# Mutating an antibody Fv against a four-helix bundle protein

The surface covered by this binder was largely helical. It was formed by a stretch near the N-terminus of the target and a longer one near its C-terminus, and it mixed hydrophobic side chains with polar and charged ones. The target was a four-helix bundle protein from Candidatus Saccharibacteria, possibly one domain of a larger protein.

Target sequence: MVGKITSFESLTVWQETQLFAVEVYKATRTFPKEELFAITSQLRRAATSISANIAEGFGRTAVNDKVRFYTMAYGSLLEVKNFPYLSEKLGYLRKDRLDNLIEQSVACQKLINAFKTGLKNGQ

Starting antibody Fv: VH: QVQLQESGGGLVQPRGSLKLSCAASGFIFDNVHMNWVRQAPGKGLEWVARIEHEYYSYATYYADSVRDRFTISRDDSQSMLYLQMNNLKTEDTGIYYCVRDRFFAPLAYWGQGTTLTVSS VL: DIQLTQSPSSLAVSAGEKVTMNCKSSQNLLLPGYNINSLAWYRQKPGQSPKLLIYWASDRASGVPDRFTGSGSGTDFTLTISSVQAEDLAVYYCKQDYSLYTFGGGTKLEIK

In silico complex, binder last:
């Protein structure tokens, strides 16, 4: 859990949001082809944006810039969190995949919030 | 529904070996970390070993009391966790729990345990 | 190694009473870069596996009644049960996850 913070790759929040994006790609691999440029592309773009915004925020020097990017990461996470429910109702997503994605999204949500709060409190 | 079922416990002589198994079901196994935690009779809880999932390169960690004697491993295709225990000592006696691990609620899901007794 | 010292080792109370138990860490458990105290509380009823009650010092795990409250930061942590019920007879353990895992020695709660 604890390690040196020398790069964004060592951040738990980056690592776990990257893992979440991988799981979104796995889950959407079986979506119907007609969704490729609809739900599939939108979900994958939002999923990859989470960790990308964390990496961008890490590279910023101003605290306000960091907070802006971490807030965008949080927004992208909520965008992704919406789709598993819809995808399950449409029959694109098995219940165990839905449960896994929801569990990971909640975990990532809490971790992003803790990371932002830690920054604001001088951590 | 998360389920963890330990097996393979029993009576073993000192310096003997035993392999514990844990069958996992009801969740995606290959994206969680797994642990063994033990409890000697009438005593508290002691963490034994951890194995991380593939994204973290299956890194392994051990308590000092079991380092070089115990080996944790996993088979993601069968959703199985293992603990190979060599050179067993009487102080290794106890209930061994299989425990699922995630960063925001570490050690949240526990099996019912399997009992190891090491005595001559 | 991070040592956790729990107190008291045991206590007995009547149903409906408030209970407070403590966990002290040999080092600060606040995770650098995050606002997270890496401390959890578990309840182990007789003959059962441990159940997670509180993580990150103060967050209730799913399904845990609101009579269980975790508090504290840094090195000093408290589990409070606001109105003890008969089923709360158990041993309570704190556990750090700042660096691998260490459990405290436990606090045994008895109901008079």
């Amino acid at each position: 859990m604890v390690g040196k913070i020398t790069s964004f790759e060592s951040l738990t929040v980056w690592q776990e949001t990257q893992l979440f994006a991988v799981e979104v790609y796995k889950a959407t691999r079986t979506f119907p082809k007609e969704e490729l440029f609809a739900i599939t592309s939108q979900l994958r773009r939002a999923a990859t944006s989470i960790s990308a915004n964390i990496a961008e925020g890490f590279g910023r020097t101003a605290v306000n810039d960091k907070v802006r990017f971490y807030t965008m990461a949080y927004g992208s996470l909520l965008e992704v969190k919406n789709f598993p429910y819809l995808s399950e109702k449409l029959g694109y997503l098995r219940k165990d995949r839905l449960d896994n994605l929801i569990e990971q999204s909640v975990a990532c949500q809490k971790l992003i919030n803790a990371f932002k709060t830690g920054l604001k409190n001088g951590q | 529904q998360v389920q963890l079922q330990e097996s393979g416990g029993g009576l073993v002589q000192p310096r003997g070996s035993l392999k514990l198994s844990c069958a996992a079901s009801g969740f995606i196994f290959d994206n969680v970390h797994m642990n063994w935690v033990r409890q000697a009779p009438g005593k508290g809880l002691e963490w034994v070993a951890r194995i991380e999932h593939e994204y973290y390169s299956y890194a392994t960690y051990y308590a000092d009391s079991v380092r070089d004697r115990f080996t944790i491993s996993r088979d993601d295709s069968q959703s199985m966790l293992y603990l190979q225990m060599n050179n067993l000592k009487t102080e290794d006696t106890g209930i061994y729990y299989c425990v699922r691990d995630r960063f925001f609620a570490p050690l949240a899901y526990w099996g019912q345990g399997t009992t190891l007794t090491v005595s001559s | 190694d991070i040592q956790l010292t729990q107190s008291p080792s045991s206590l007995a109370v009547s149903a409906g009473e408030k209970v407070t138990m403590n966990c002290k860490s040999s080092q600060n458990l606040l995770l650098p870069g995050y606002n997270i105290n890496s401390l959890a509380w578990y309840r182990q009823k007789p003959g059962q596996s441990p159940k997670l009650l509180i993580y990150w010092a103060s967050d209730r795990a799913s399904g845990v009644p609101d009579r269980f409250t975790g508090s504290g930061s840094g090195t000093d942590f408290t589990l409070t049960i606001s109105s003890v019920q008969a089923e709360d007879l158990a041993v309570y353990y704190c556990k750090q996850d700042y660096s691998l895992y260490t459990f405290g020695g436990g606090t045994k709660l008895e109901i008079k």

Heavy-chain residues carry the prefix H:, light-chain residues carry L:, and residues without a prefix belong to the target. Numbering is sequential along each chain and follows no antibody convention. All structures and binding effects came from a model's assessment of predicted interfaces, and none was measured. Each round applied one or more mutations to the reference, meaning the best design up to that point, and was compared with it.

Round 1. H:Asn31Met and L:Asp97Met together sent computed binding sharply down. In the starting design, H:Asn31 of CDR-H1 lay against Glu23 and hydrogen-bonded to Asn100, spanning the two helical stretches, while L:Asp97 of CDR-L3 had no consistent contact with the target. The mutant could not be placed on the target with confidence. Methionine lacks the amide that made the bond to Asn100, which was one plausible cause, but the two mutations were not tested separately. Both were discarded.

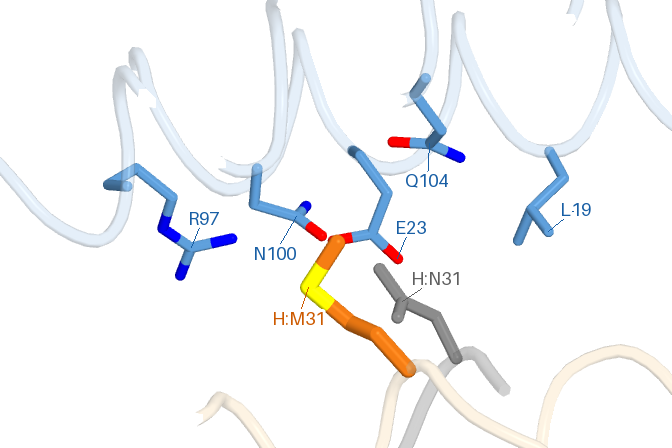
H:Asn31Met near Leu19, Glu23, Arg97, Asn100 and Gln104, with the old side chain in gray, the new one in orange and target residues in blue. The close-ups each come from a single predicted structure, whose polar contacts are dashed; only those that persist from model to model count as bonds in the text.

Round 2. H:Tyr109Asn was predicted to be neutral. The tyrosine, in CDR-H3, had only grazed Glu103, and the smaller asparagine made no lasting contact. The ring had apparently contributed little from the edge of the site, and the reference stayed as it was.

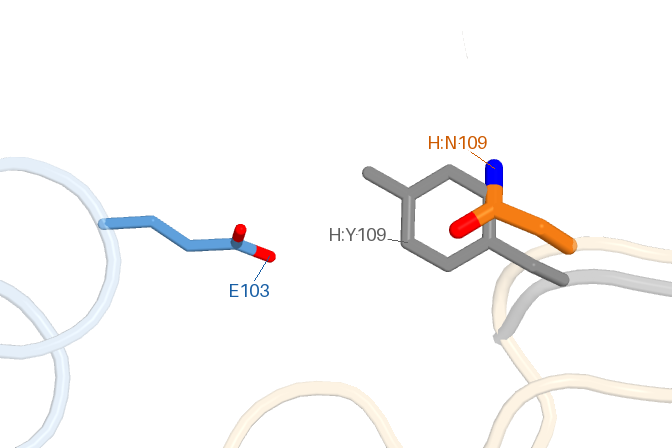
H:Tyr109Asn shown with Glu103 of the target.

Round 3. L:Tyr34Val gave a far poorer predicted binder. This CDR-L1 tyrosine had hydrogen-bonded to the backbone of Thr12 and Val13, packed against Val13, Leu111 and Phe115, and bonded to Gln123 through its own backbone. With valine there, the model found no reliable binding arrangement. A short, branched side chain has neither the reach nor the hydroxyl of tyrosine, so the mutation probably removed an anchor that engaged both stretches of the site. The tyrosine was kept.

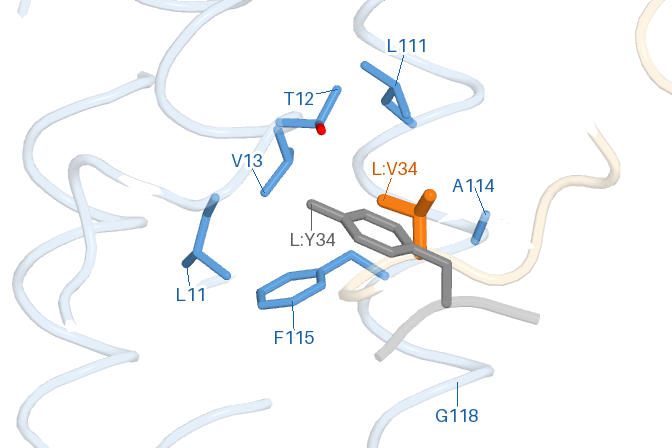
L:Tyr34Val among target residues including Thr12, Val13, Leu111 and Phe115.

Round 4. With L:Leu31Lys, computed binding went up by a large margin. The leucine, also in CDR-L1, had brushed Val2 and Gln123, and the lysine made similarly faint contact with Met1 and Thr12. Nearby, L:Tyr34 gained packing against Ala114. These small changes did not account for so large an effect. A flexible, charged side chain may have suited this peripheral position better than a hydrophobic one with little to bury against. The mutant became the reference.

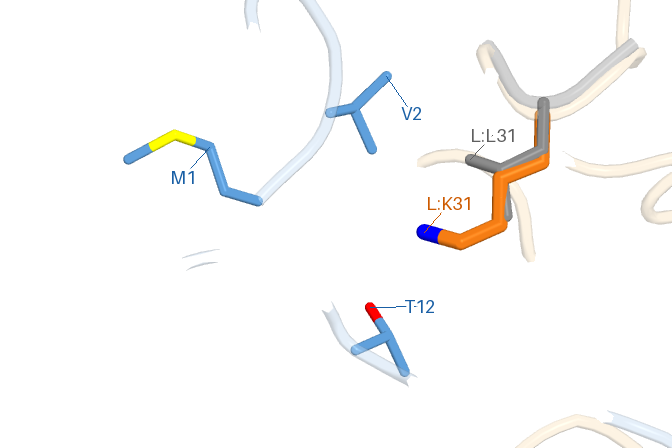
L:Leu31Lys beside Met1, Val2 and Thr12.

Round 5. The predicted effect of L:Tyr34Met was strongly negative. Methionine packed only against Thr12, giving up the tyrosine's backbone hydrogen bonds and its contacts with Val13, Leu111, Ala114 and Phe115. The neighboring L:Asn35 lost its backbone bond to Ala114 and its packing on Thr117. In the heavy chain, H:Phe103 came away from Glu16, while H:Ile28 picked up Arg97. Taken with round 3, this suggested that hydrophobicity alone was insufficient, and that the ring and hydroxyl helped seat the loop. The reference was unchanged.

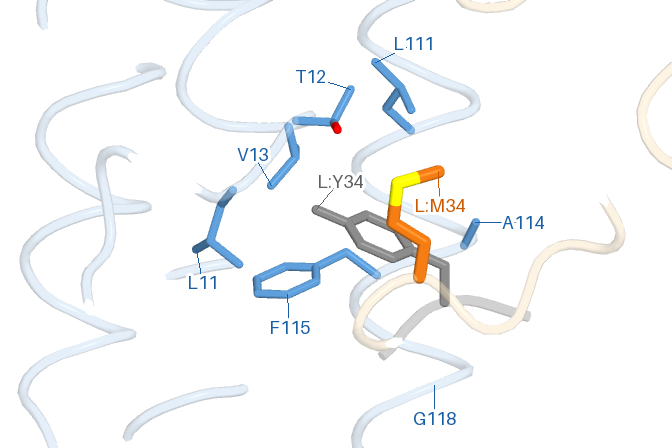
L:Tyr34Met with Thr12, Val13, Leu111, Ala114 and Phe115 among the surrounding target residues.

Round 6. The paired CDR-H3 mutations H:Phe103Val and H:Phe104Tyr were predicted to be beneficial. Valine retained the packing that H:Phe103 had made on Glu16 and Leu111. H:Phe104 had touched Ala107 in the starting design but had no stable contact in the current reference, whereas the tyrosine lay across Val106, Ala107 and Lys110. Small aliphatic groups and the long stem of a lysine make a suitable surface for a ring, and this packing may have outweighed the loss of an H:Asn31 bond to Glu23 and of the L:Tyr34 contact with Leu111. This round could not divide the credit between the mutations, and both were carried forward.

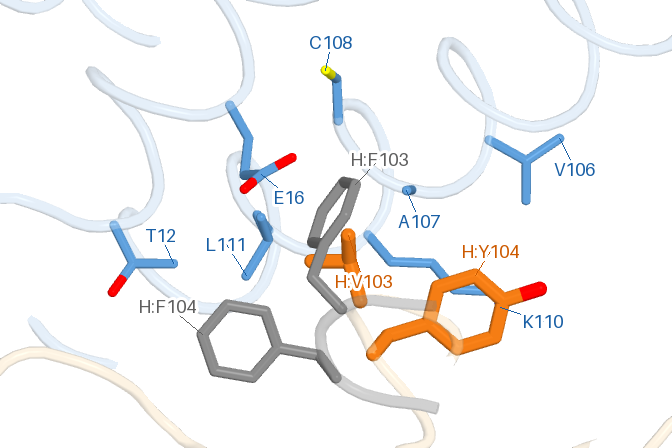
H:Phe103Val and H:Phe104Tyr with target residues including Glu16, Val106, Ala107, Lys110 and Leu111.

Round 7. Combining H:Met34Arg with L:Gly33Ser was predicted to be highly deleterious. H:Met34 of CDR-H1 had no regular target contact, and L:Gly33 of CDR-L1 lay lightly against Ala114, Phe115, Gly118, Leu119 and Gln123. No dependable model of the mutant complex emerged. The methionine at this position usually points into the antibody core, where a charge would be costly, and a serine might have crowded the target or distorted the turn before L:Tyr34. Either could have been responsible, and neither was kept.

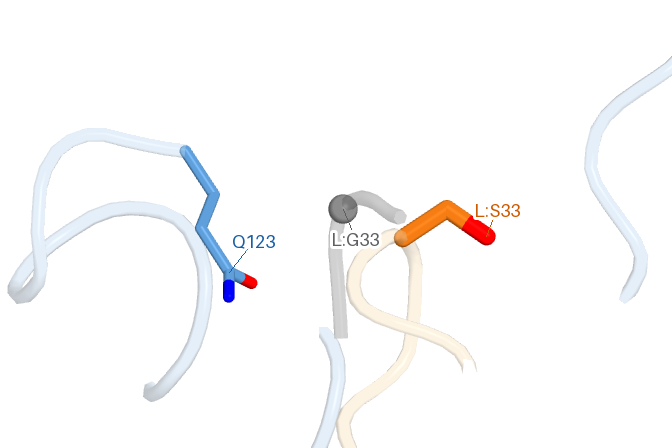
L:Gly33Ser shown with Gln123 of the target.

Round 8. H:Val32Lys produced a better predicted binder. The CDR-H1 valine had made no persistent contact, but the longer lysine reached Asn100 and hydrogen-bonded to it. H:Asn31 also recovered its bond to Glu23, although H:Val103 lost its packing on Leu111. The gain plausibly came from adding a donor to this polar patch, where a positive charge would also complement the nearby Glu103. This design became the reference.

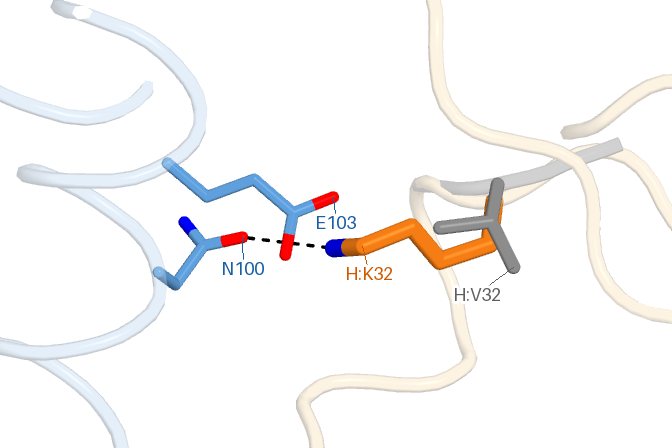
H:Val32Lys next to Asn100 and Glu103.

Round 9. Computed binding went down with H:Ile28Arg. The CDR-H1 isoleucine had packed against Asp96 and Asn100. Arginine instead formed a salt bridge with Glu23, which also brought it close to the positive charge of Lys26. The hydrogen bonds from H:Asn31 to Glu23, H:Lys32 to Asn100 and L:Lys31 to Thr12 disappeared, while L:Asn35 gained a bond to Asn121 and L:Trp56 gained packing on Ala114. The salt bridge seemed not to repay the repulsion and the lost contacts, so the isoleucine stayed.

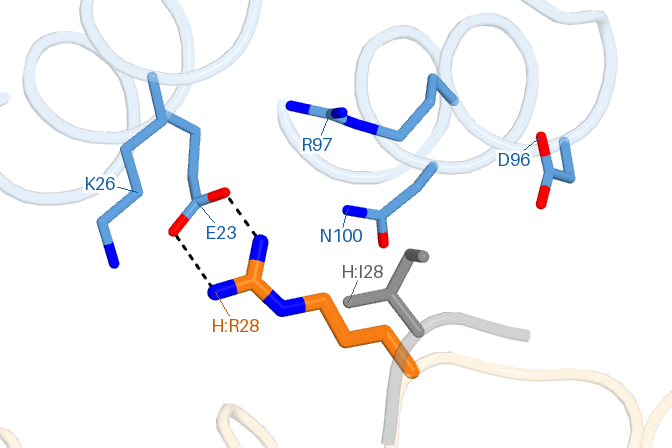
H:Ile28Arg among Glu23, Lys26, Asp96, Arg97 and Asn100.

Round 10. H:Tyr104Phe, which undid half of round 6, had a negative predicted effect. Phenylalanine covered Val106, Ala107 and Lys110 just as tyrosine had, and H:Arg102 even gained a salt bridge with Glu103, so the contacts did not explain the decline. The comparison did show that tyrosine was preferred to phenylalanine in this background, although no hydrogen bond from its hydroxyl to the target was seen. Tyrosine was retained.

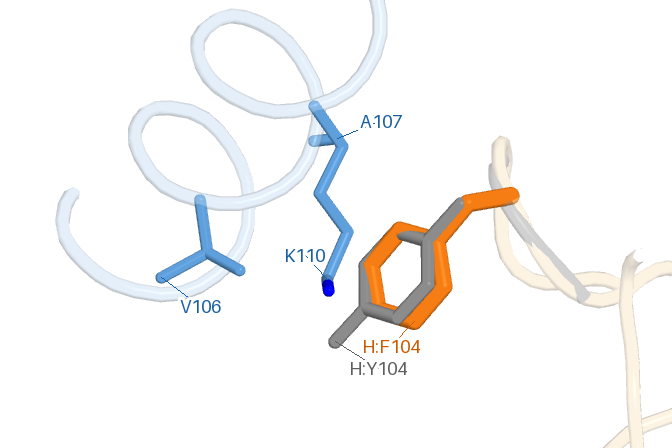
H:Tyr104Phe against Val106, Ala107 and Lys110.

Round 11. H:Tyr104Asp left computed binding essentially level. Aspartate touched only Ala107, giving up the ring's contacts with Val106 and Lys110. Elsewhere, L:Asp59 formed a salt bridge with Lys110 and L:Trp56 packed on Leu111. Those gains, perhaps helped by a negative charge near Lys110, may have offset the lost packing. An aromatic ring was therefore dispensable here, but the reference did not change.

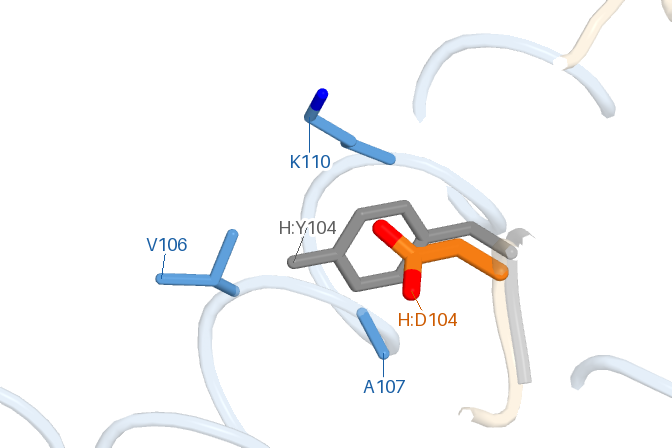
H:Tyr104Asp with Val106, Ala107 and Lys110.

Round 12. H:Tyr104Asn was predicted to be deleterious. In place of the tyrosine's contacts, asparagine hydrogen-bonded to the backbone of Ala107 and packed on Ala107 and Leu111. The salt bridge from L:Asp59 to Lys110 appeared again, and L:Trp56 gained contact with Leu111 and Ala114. Since much the same light-chain gains accompanied both aspartate and asparagine, they could not by themselves explain the tolerance of aspartate. Its charge may have made the difference. The mutation was dropped.

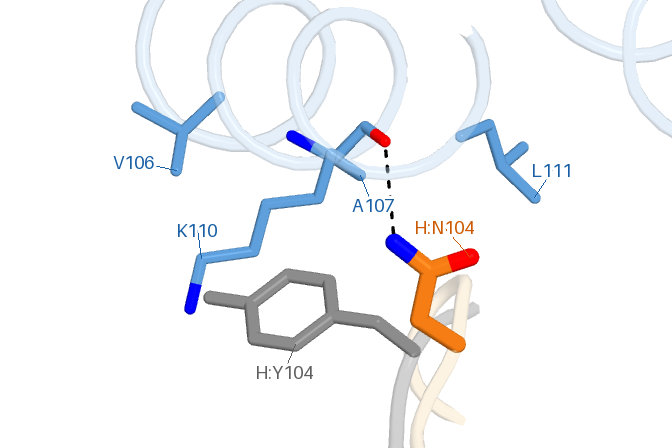
H:Tyr104Asn with Val106, Ala107, Lys110 and Leu111.

Round 13. The H:Arg102His mutant was a poorer predicted binder. Both side chains packed against Glu103 from CDR-H3, but histidine is shorter and mostly uncharged at neutral pH, so it probably complemented the carboxylate less well. Other contacts shifted too: H:Tyr56 moved its packing from Leu19 to Gln15, H:Val103 traded Ala107 for Leu111, and H:Ile28 left Asp96. The arginine was kept.

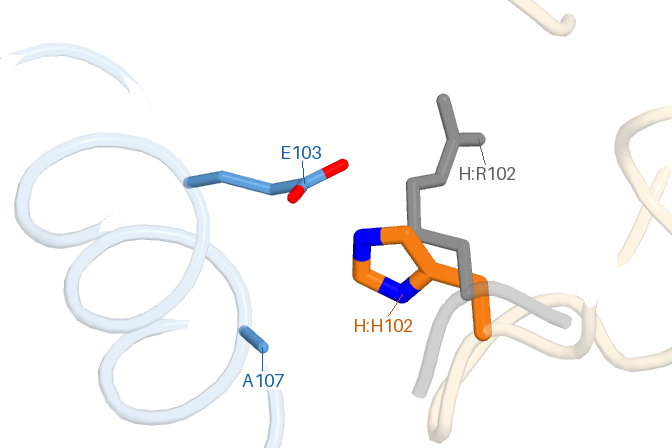
H:Arg102His near Glu103 and Ala107.

Round 14. H:Tyr104Trp made no appreciable difference to computed binding. Tryptophan preserved the packing on Val106, Ala107 and Lys110 and extended it to Glu103. The position evidently had room for a larger ring but drew no benefit from it. Tyrosine and tryptophan both carry a polar group that phenylalanine lacks, which might matter on a partly exposed surface, though asparagine showed that polarity alone was not enough. The reference stood.

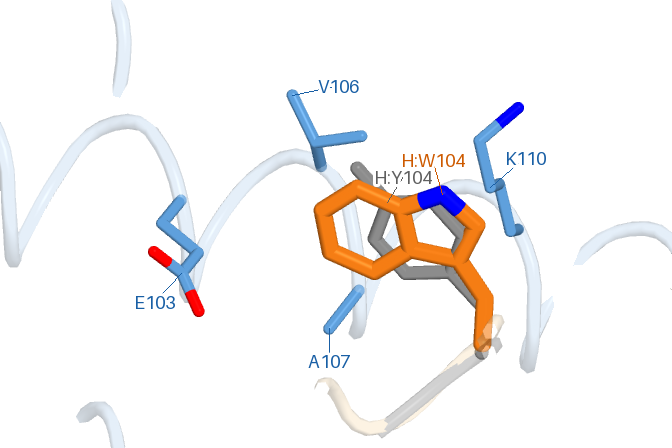
H:Tyr104Trp against Glu103, Val106, Ala107 and Lys110.

Round 15. L:Lys31Leu together with L:Pro32Ala drove computed binding far down. In the reference, L:Lys31 now hydrogen-bonded to Thr12, whereas the leucine only skimmed Met1. Neither proline nor alanine at the next position held a contact with the target. The result agreed with round 4, which had isolated the advantage of lysine over leucine, but removing the proline may also have loosened CDR-L1. Both mutations were rejected.

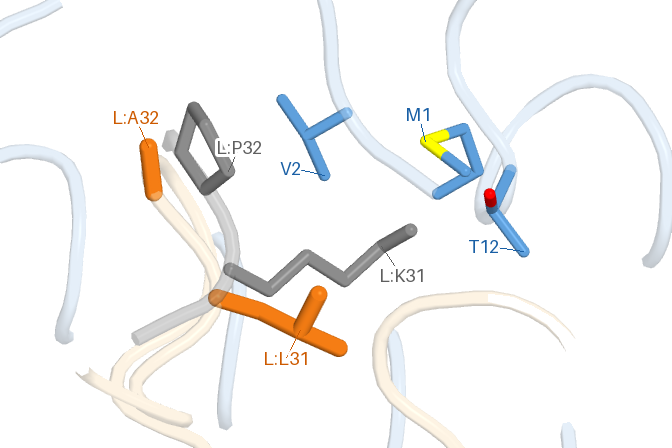
L:Lys31Leu and L:Pro32Ala near Met1, Val2 and Thr12.

The best design overall was the reference established in round 8, carrying L:Leu31Lys, H:Phe103Val, H:Phe104Tyr and H:Val32Lys. It was a far better predicted binder than the starting Fv, and its interface was modelled with confidence.

Final Fv sequence: VH: QVQLQESGGGLVQPRGSLKLSCAASGFIFDNKHMNWVRQAPGKGLEWVARIEHEYYSYATYYADSVRDRFTISRDDSQSMLYLQMNNLKTEDTGIYYCVRDRVYAPLAYWGQGTTLTVSS VL: DIQLTQSPSSLAVSAGEKVTMNCKSSQNLLKPGYNINSLAWYRQKPGQSPKLLIYWASDRASGVPDRFTGSGSGTDFTLTISSVQAEDLAVYYCKQDYSLYTFGGGTKLEIK

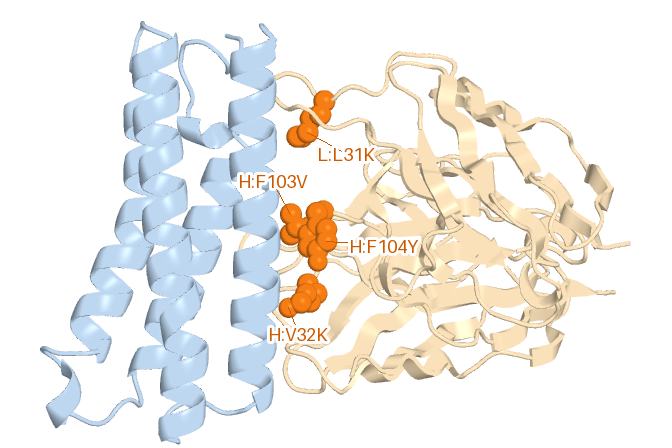
The final complex, with the target in pale blue, the binder in pale orange and the side chains that differ from the start as orange spheres.

For this target, the predictions favored a light chain anchored by L:Tyr34, with hydrogen bonds to the backbone of Thr12 and Val13 and its ring against Val13, Ala114 and Phe115. They also favored lysine over leucine at L:31, within reach of Thr12. On the heavy chain, they favored hydrogen-bond donors at H:31 and H:32 for Glu23 and Asn100, isoleucine over arginine at H:28, and arginine over histidine at H:102 beside Glu103. At H:104, facing Val106, Ala107 and Lys110, tyrosine, tryptophan and aspartate fared about equally, while valine at H:103 was supported only as part of a pair.

Several positions that were never mutated also carried the modelled interface. H:His53, H:Tyr55 and H:Tyr56 gathered around Leu19, H:Arg100 formed a salt bridge with Glu103, L:Asn35 and L:Ile36 met Ala114, and L:Tyr55 and L:Trp56 held Lys110. The predictions argued against aliphatic replacements for L:Tyr34, phenylalanine or asparagine at H:104, and a positive charge reaching toward Lys26. They also urged caution with H:Asn31, H:Met34, L:Pro32, L:Gly33 and L:Asp97, each of which was changed only within a pair that sharply lowered computed binding.